Researcher: The target is the divalent-cation tolerance protein CutA from an unclassified Thermotoga, possibly one domain of it: MFIIYSTFLNKEKAVEVGKKLLEDKLIGCFNVFPIISGYWWKGEMVEDEEVGVIFKTSEKSVENVFKRLKELHLAITSFYELEGRVPRSVNELFENGYLLFELEGYEIENESDSVKIVLKKEVDPSYLEPIIPGIKKENGNVSLKIKIRREYM

The starting design is a 79-residue minibinder: SRRRRLIVVFKANASSEEEIIRVILEKHPLMKRLRREAKERGYDQVVIVVVVRNDDDDDDEEEVLEFAQQIAEAILDLL

A model of the two together, with the target as the first chain:
């Protein structure tokens, strides 16, 4: 979770923006507060008032999903190369040292020639598709298919 | 008519509520000066945001900045 701070001319605009960002699920909450500032501007002392806003991201924000998918991809391929089979679960990756910590919200589904990572959290796949090819939304879940079968040359 | 828009994104780190408050107090005067300067240069709409993250977060910096930019653009569209 991280914080975004910005300023607005008045409270009404700040609340309007905060509500819209909440409705669009871009933030988890916001706080509005008045700030009175005093400072020198071109030789004159200025005193004015604005409204500060702290926007806080939700814990379900997607900022870590890209990183977690990259970590899972590496863990799965490493497991496959060293163990000679696909992992049964994300927990198996953790238990055998292929992940440094437990991950919630991700599941593994095996297919005949690939492994599918299924996200068990709400994520808009269009945010990830430009960066991670193969991201899809199927049956209400976002998934990534990993090709694990090596082609011999 | 001419319409000029400006988005400025600052990055800061804070690992406690006290540090967050200090960042806000340090950045607020700078944000005000930048807004006034931008207005003098002919910008009609100015959104300045500070993204504050914990140093202990393992979030990708690029992803954090992209999200901050997205928020700034959303704010700008509502002004």
């Amino acid at each position: 979770m991280f914080i975004i701070y910005s300023t607005f001319l008045n409270k009404e605009k700040a609340v309007e923006v905060g509500k819209k960002l909440l409705e669009d699920k871009l933030i988890g909450c916001f706080n509005v507060f008045p700030i009175i500032s005093g400072y020198w501007w071109k030789g004159e002392m200025v005193e004015d008032e604005e409204v500060g806003v702290i926007f806080k991201t939700s814990e379900k924000s997607v900022e870590n999903v890209f990183k977690r998918l990259k970590e899972l991809h590496l863990a799965i391929t490493s497991f496959y190369e060293l163990e000679g089979r696909v992992p049964r679960s994300v927990n198996e990756l953790f238990e055998n040292g292929y992940l440094l910590f437990e991950l919630e919200g991700y599941e593994i589904e095996n297919e005949s020639d690939s492994v599918k990572i299924v996200l068990k959290k709400e994520v808009d796949p269009s945010y990830l598709e430009p960066i991670i090819p193969g991201i899809k939304k199927e049956n209400g879940n976002v998934s990534l298919k990993i090709k694990i079968r090596r082609e011999y040359m | 008519s001419r319409r000029r828009r400006l988005i400025v994104v600052f990055k800061a780190n804070a690992s406690s509520e006290e540090e967050i408050i200090r960042v806000i107090l340090e950045k607020h005067p700078l944000m005000k000066r930048l807004r006034r300067e931008a207005k003098e240069r002919g910008y009609d709409q100015v959104v300045i945001v500070v993204v504050v993250r914990n140093d202990d977060d393992d979030d990708d910096e690029e992803e954090v900045l992209e999200f901050a930019q997205q928020i700034a653009e959303a704010i700008l569209d509502l002004l």

Where does it sit?

Modeller: Binder strand 2 pairs with the target strand around Ile3 and Tyr5. Helix 1 crosses the target's sheet toward Tyr39, while helix 2 covers hydrophobic target residues including Phe2, Ile4 and Leu26. Every structure and outcome here is computed, and none is measured.

Researcher: What does Glu37Tyr/Asp58Glu do to the binder? Glu37 has no lasting contact, and Asp58 grazes target Lys67.

Modeller: The mutant ranks level with the start. Tyr37 only brushes target Trp41 and Glu58 holds nothing, so both seem peripheral.

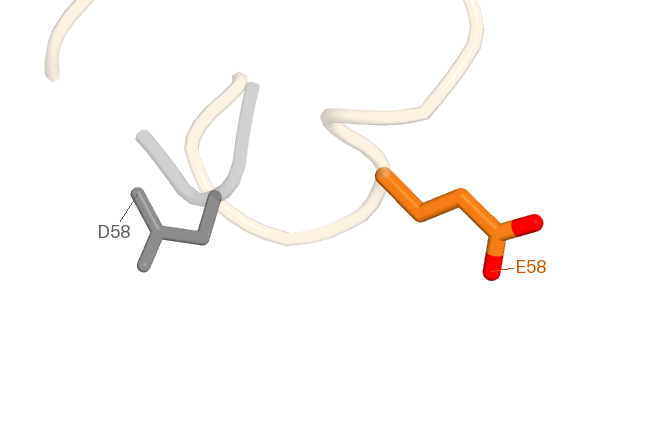
Asp58Glu, with the old binder overlaid on the new pose, old side chain gray and new orange; target residues, blue in close-ups, are too distant to appear. In every panel, a dashed line is a polar contact in that particular model; only those that persist from model to model count as bonds in the text.

Researcher: And Lys32His/Asp58Glu? Lys32 rests on target Tyr39 and forms salt bridges with Asp48 and Glu50.

Modeller: Predicted binding hardly moves. His32 hydrogen-bonds to target Ser37 and Glu50, perhaps compensating for the lost bridges.

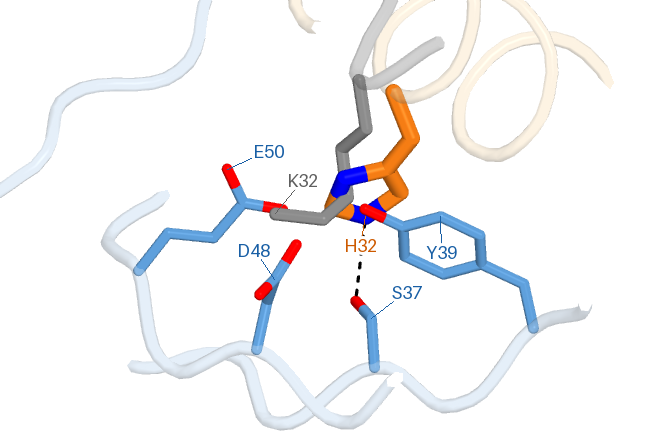
Lys32His with target Ser37, Tyr39, Asp48 and Glu50.

Researcher: In Glu37Met/Leu78Ala, the original leucine meets target Val17 and Lys20, and its backbone bonds to Lys13.

Modeller: The ranking stays similar. Ala78 loses that bond but still reaches Val17 and Lys20, suggesting bulk is dispensable here. Met37 finds no partner.

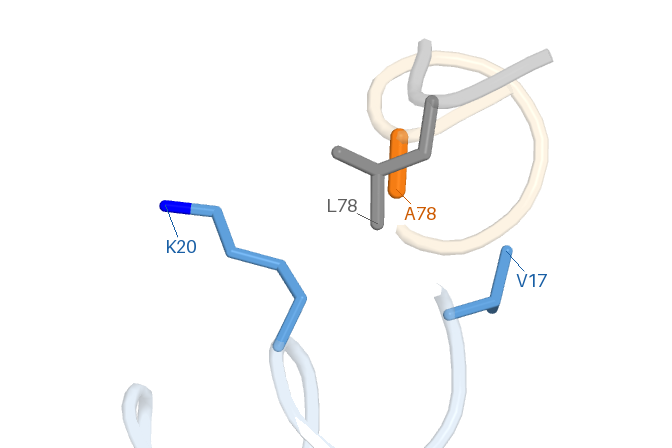
Leu78Ala with target Val17 and Lys20.

Researcher: What about Ile24Met/Ala74Val? Ile24 lies against target Tyr5 and Ile54; Ala74 skims Leu21 and Leu26.

Modeller: It ranks about the same. Met24 adds target Phe33 and Val74 meets Leu21, but binder Ile75 loses target Phe55, possibly offsetting them.

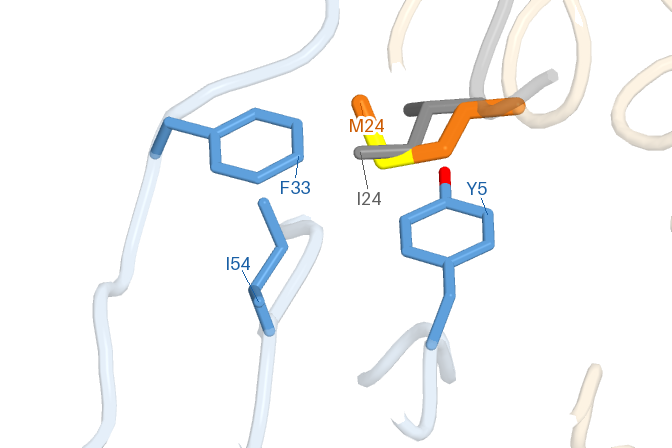
Ile24Met with target Tyr5, Phe33 and Ile54.

Researcher: Arg36Val/Ile71Leu? Arg36 hydrogen-bonds to target Tyr39 and leans on Trp41; Ile71 contacts Ile4 and Leu26.

Modeller: Predicted stability is essentially unchanged. Val36 loses its contacts, while Leu71 keeps target Ile4 and trades Leu26 for Leu21, Ile27 and Phe55. Loss and gain may cancel.

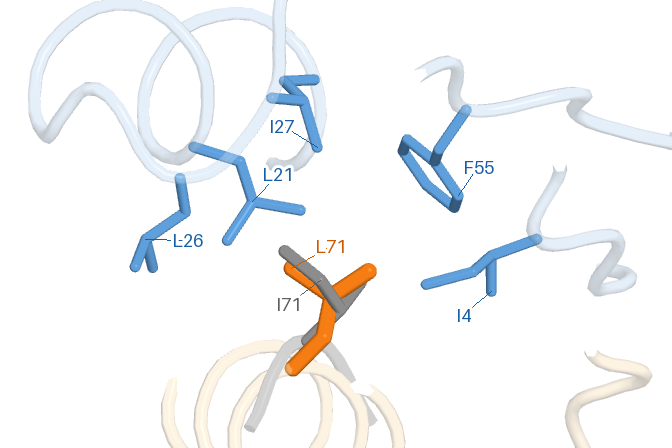
Ile71Leu with target Ile4, Leu21, Leu26, Ile27 and Phe55.

Researcher: Take Glu40Tyr/Asp59Met/Glu63Arg/Val64Tyr. Glu40 pairs with target Lys42, Val64 touches Phe2, and the other two make only glancing contacts.

Modeller: There is no clear difference in rank. The salt bridge goes, Met59 and Tyr64 lie against target Phe2, and Arg63 grazes Ile131. That bridge appears expendable in this combination.

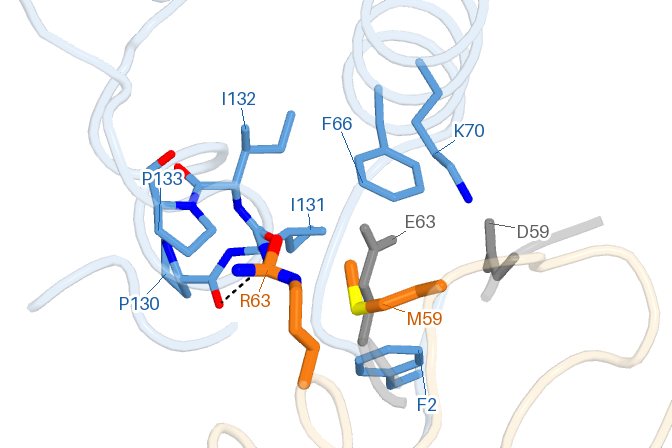
Glu63Arg and Asp59Met with target residues including Phe2, Phe66 and Ile131.

Researcher: How does Ile24Met/Glu37Ala/Phe67Trp/Gln70His fare? Phe67 sits against target Phe2, Leu26 and Thr57, and Gln70 brushes Leu26.

Modeller: Much like the start. Trp67 exchanges target Leu26 for Phe66 and Ile131, Met24 keeps isoleucine's partners, and Ala37 and His70 contribute little. A larger ring brings no evident advantage.

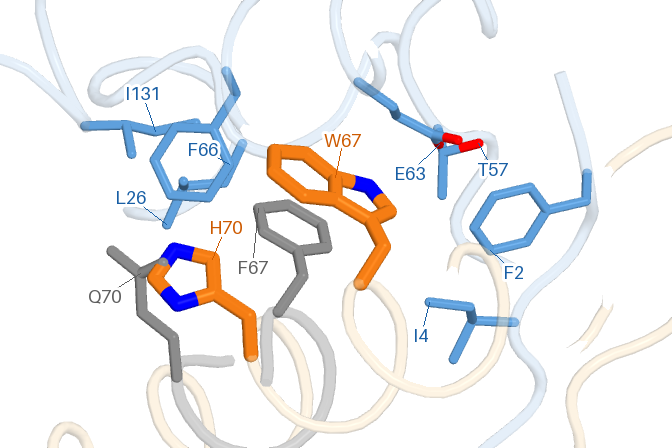
Phe67Trp and Gln70His with target residues including Phe2, Leu26, Phe66 and Ile131.

Researcher: Lys32Ser/Arg36Tyr replaces two positive side chains that both touch target Tyr39.

Modeller: The predicted effect is neutral. Ser32 hydrogen-bonds to target Glu50, and Tyr36 covers Trp41 and Val46, so uncharged contacts can apparently substitute.

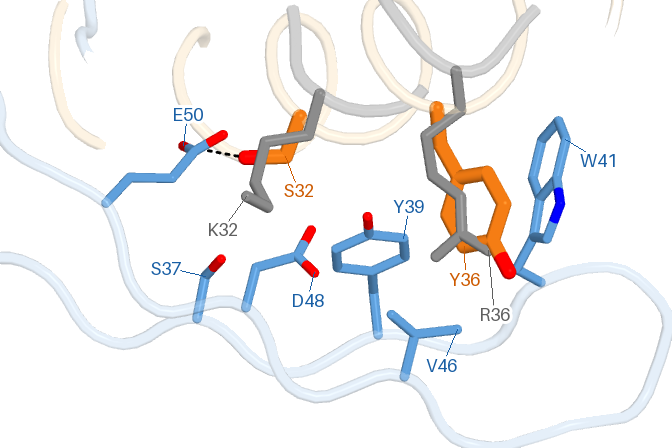
Lys32Ser and Arg36Tyr with target residues including Tyr39, Trp41, Val46 and Glu50.

Researcher: And Ile20Val/Met31Glu/Asp58Gln/Ile71Ser? Ile20 contacts target Ile3, Met31 meets Tyr5 and Ser6, and Ile71 covers Ile4 and Leu26.

Modeller: This is predicted to destabilize the complex severely, and the binder cannot be placed reliably. Burying a charge at 31 or stripping hydrophobic surface from 71 could be responsible, but no change is isolated.

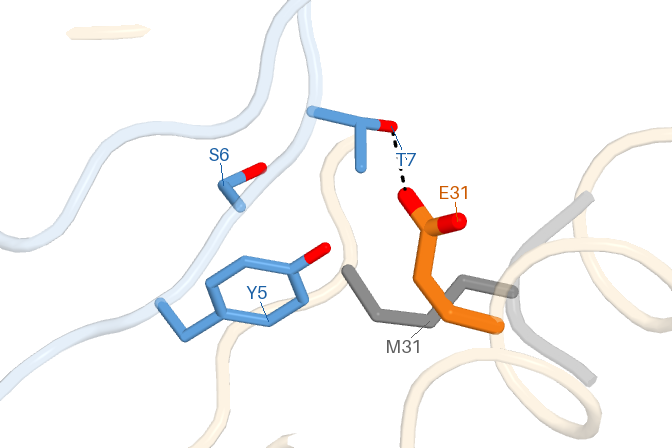
Met31Glu with target Tyr5, Ser6 and Thr7.

Researcher: What of Asp59Ser/Phe67Arg? Asp59 skims target Phe2, Asn64 and Lys67; Phe67 contacts Phe2, Leu26 and Thr57.

Modeller: It ranks better and becomes the running best. Arg67 keeps target Phe2, bonds to the Ser58 backbone and forms a salt bridge with Glu63. Arginine's long stem and charged tip may suit this boundary between greasy and polar surface. Ser59 makes no lasting contact, though removing aspartate could also matter.

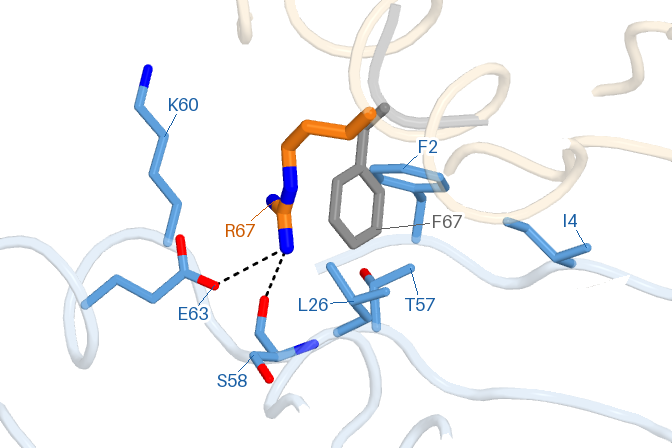
Phe67Arg with target residues including Phe2, Ser58 and Glu63.

Researcher: On that background, Arg36Met/Ala68Ile? Arg36 engages target Tyr39, Trp41 and Val46; Ala68 grazes Phe2 and Ile4.

Modeller: It ties with the running best. Met36 keeps both aromatic partners without the hydrogen bond, and Ile68 reaches target Phe2, perhaps an even trade.

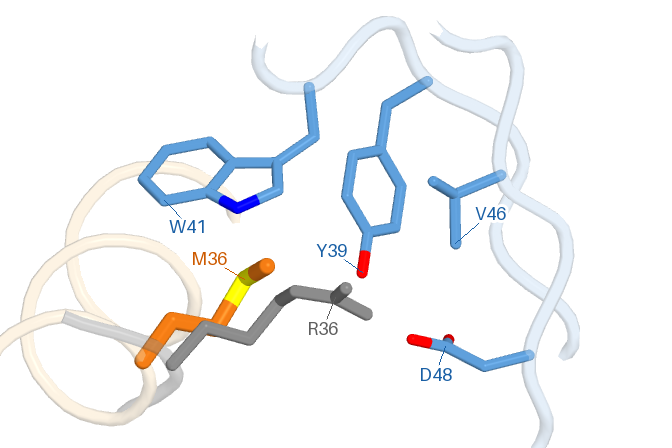
Arg36Met with target Tyr39, Trp41, Val46 and Asp48.

Researcher: Glu19Asp/Asn54Phe changes two residues without lasting target contacts.

Modeller: The pair is predicted to improve binding and is carried forward. Phe54, in a loop, settles against target Met1 and Ile3, plausibly extending the hydrophobic interface. Asp19 remains unengaged, while binder Glu17 gains a salt bridge with target Lys56.

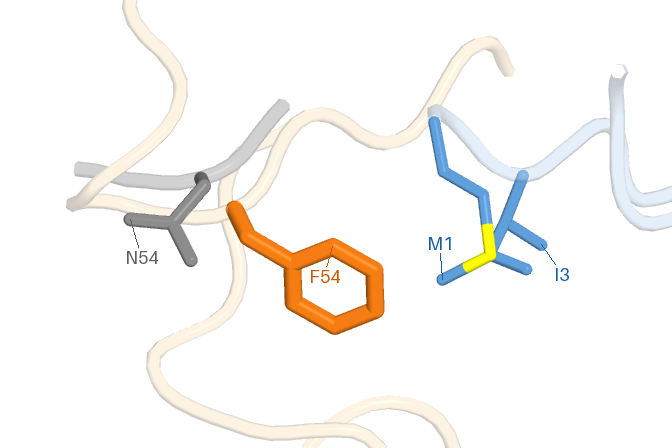
Asn54Phe with target Met1 and Ile3.

Researcher: Asp58Pro/Ile71Val? Asp58 now holds nothing, and Ile71 still contacts target Ile4 and Leu26.

Modeller: The mutant ranks far worse, with no trustworthy binding arrangement. Valine may underfill the hydrophobic patch, or proline may disturb helix 2.

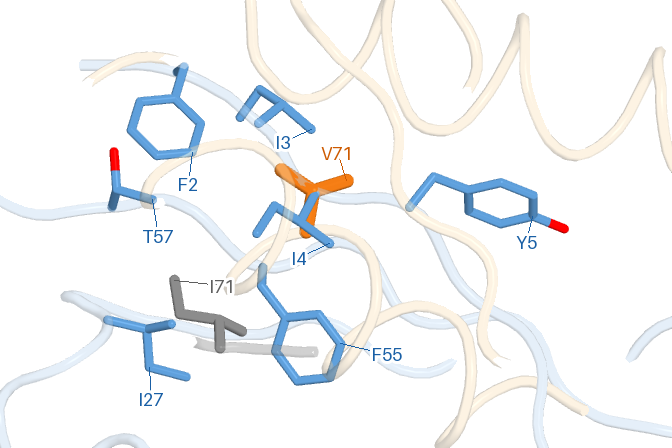
Ile71Val overlaid on the earlier design's pose, with target residues including Ile4, Ile27 and Phe55.

Researcher: Consider Met31Tyr/Gln70Ile. Met31 touches target Tyr5 and Ser6; Gln70 meets Leu26 and bonds to the Pro130 backbone.

Modeller: No real shift is predicted. Tyr31 hydrogen-bonds to target Ser6 and Thr7, whereas Ile70 only brushes Leu26, so polar contacts may simply have moved.

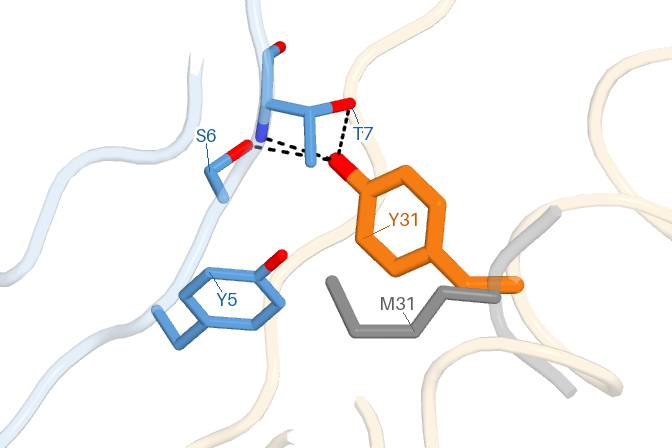
Met31Tyr with target Tyr5, Ser6 and Thr7.

Researcher: And Ser59Asn/Ile75Trp? Ser59 is free, while Ile75 nestles among target Phe8, Val17, Leu21 and Phe55.

Modeller: These changes are predicted to impair binding greatly. Trp75 gains target Ser6 but loses Leu21 and Phe55, and binder Leu79 loses target Phe8. Tryptophan is probably too bulky, although Asn59, grazing target Met1 and Lys60, cannot be excluded.

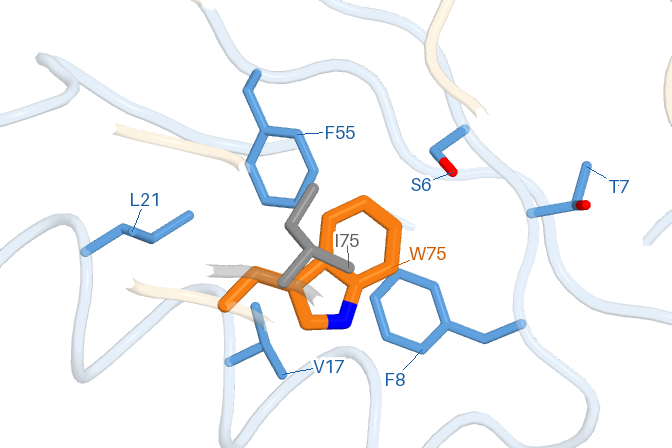
Ile75Trp with target residues including Phe8, Val17, Leu21 and Phe55.

Researcher: What about Ile21Met/Pro29Ile/Val50Leu/Asp58Pro? Only Val50 has a lasting partner, target Tyr5, through backbone and side chain.

Modeller: This is predicted to stabilize the complex and becomes the running best. Met21 reaches target Phe33, Ile29 meets Tyr39, and Leu50 preserves the strand pairing. Added packing may help, as may removing a proline from helix 1. Pro58 makes no contact and is tolerated here, which points toward Val71 in the Asp58Pro/Ile71Val mutant.

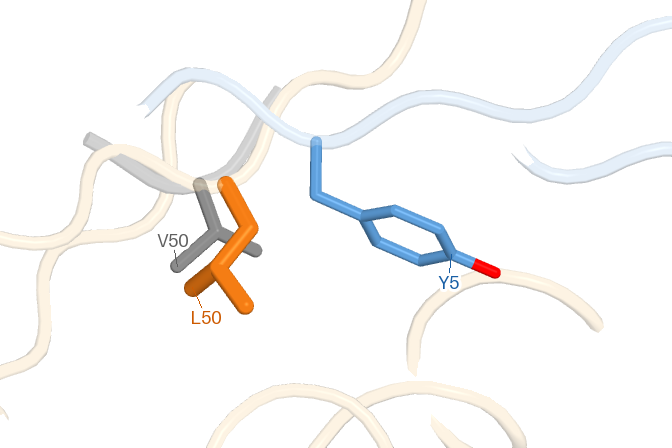
Val50Leu with target Tyr5.

Researcher: Arg35Val/Val64Phe/Arg67Tyr/Leu78Met? Arg35 engages target Thr7 and Glu50, Val64 touches Phe2, Arg67 meets Phe2 and Glu63, and Leu78 contacts Lys13, Val17 and Lys20.

Modeller: It ranks worse. Phe64 and Met78 keep their partners, and Tyr67 gains target Ile4, Thr57, Ile131 and a bond to the Leu26 backbone. However, Val35 holds nothing and both arginines' salt bridges vanish, which may outweigh the extra packing.

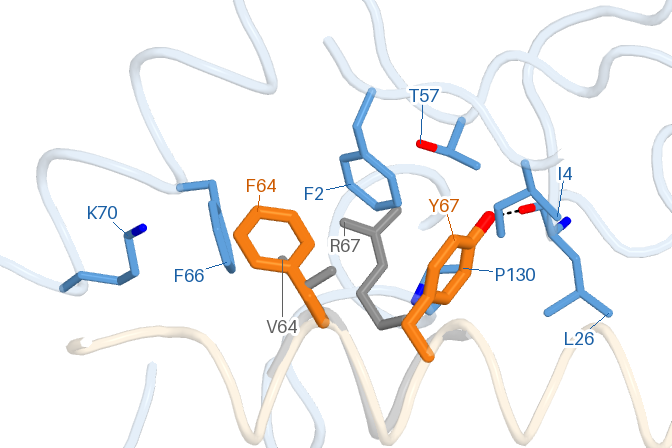
Arg67Tyr and Val64Phe, with the old binder overlaid on the new pose and target residues including Phe2, Ile4 and Leu26.

Researcher: Which design is best overall?

Modeller: The one carrying Glu19Asp/Ile21Met/Pro29Ile/Val50Leu/Asn54Phe/Asp58Pro/Asp59Ser/Phe67Arg. It ranks far better than the start, with a confidently predicted interface: SRRRRLIVVFKANASSEEDIMRVILEKHILMKRLRREAKERGYDQVVIVLVVRFDDDPSDEEEVLERAQQIAEAILDLL

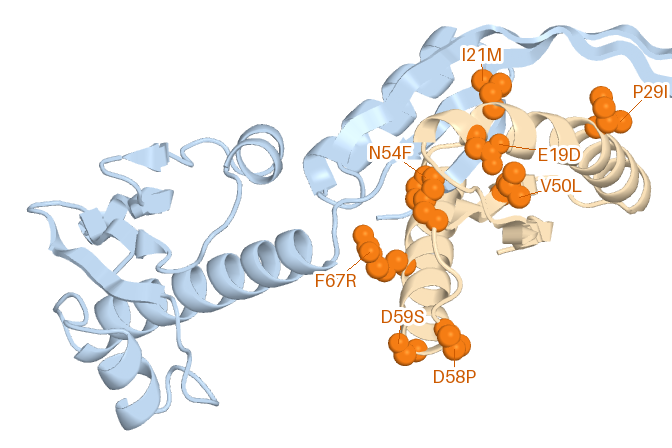
The final complex, target pale blue and binder pale orange, with side chains that differ from the start as orange spheres.

Researcher: What does this target want from a binder?

Modeller: The predictions favor a strand paired through binder positions 50 and 52 with target Tyr5 and Ile3, flanked by hydrophobic residues. These include medium aliphatic side chains at 20, 24, 71 and 75, methionine at 21, isoleucine at 29 and phenylalanine at 54. Arginines at 35 and 67 suit target Glu50 and Glu63, while 32, 36 and 37 accept varied chemistry.

Since the changes come in groups, the cautions are inferences: avoid shrinking 71, enlarging 75 to tryptophan, placing an acid at 31, or removing both of those arginines.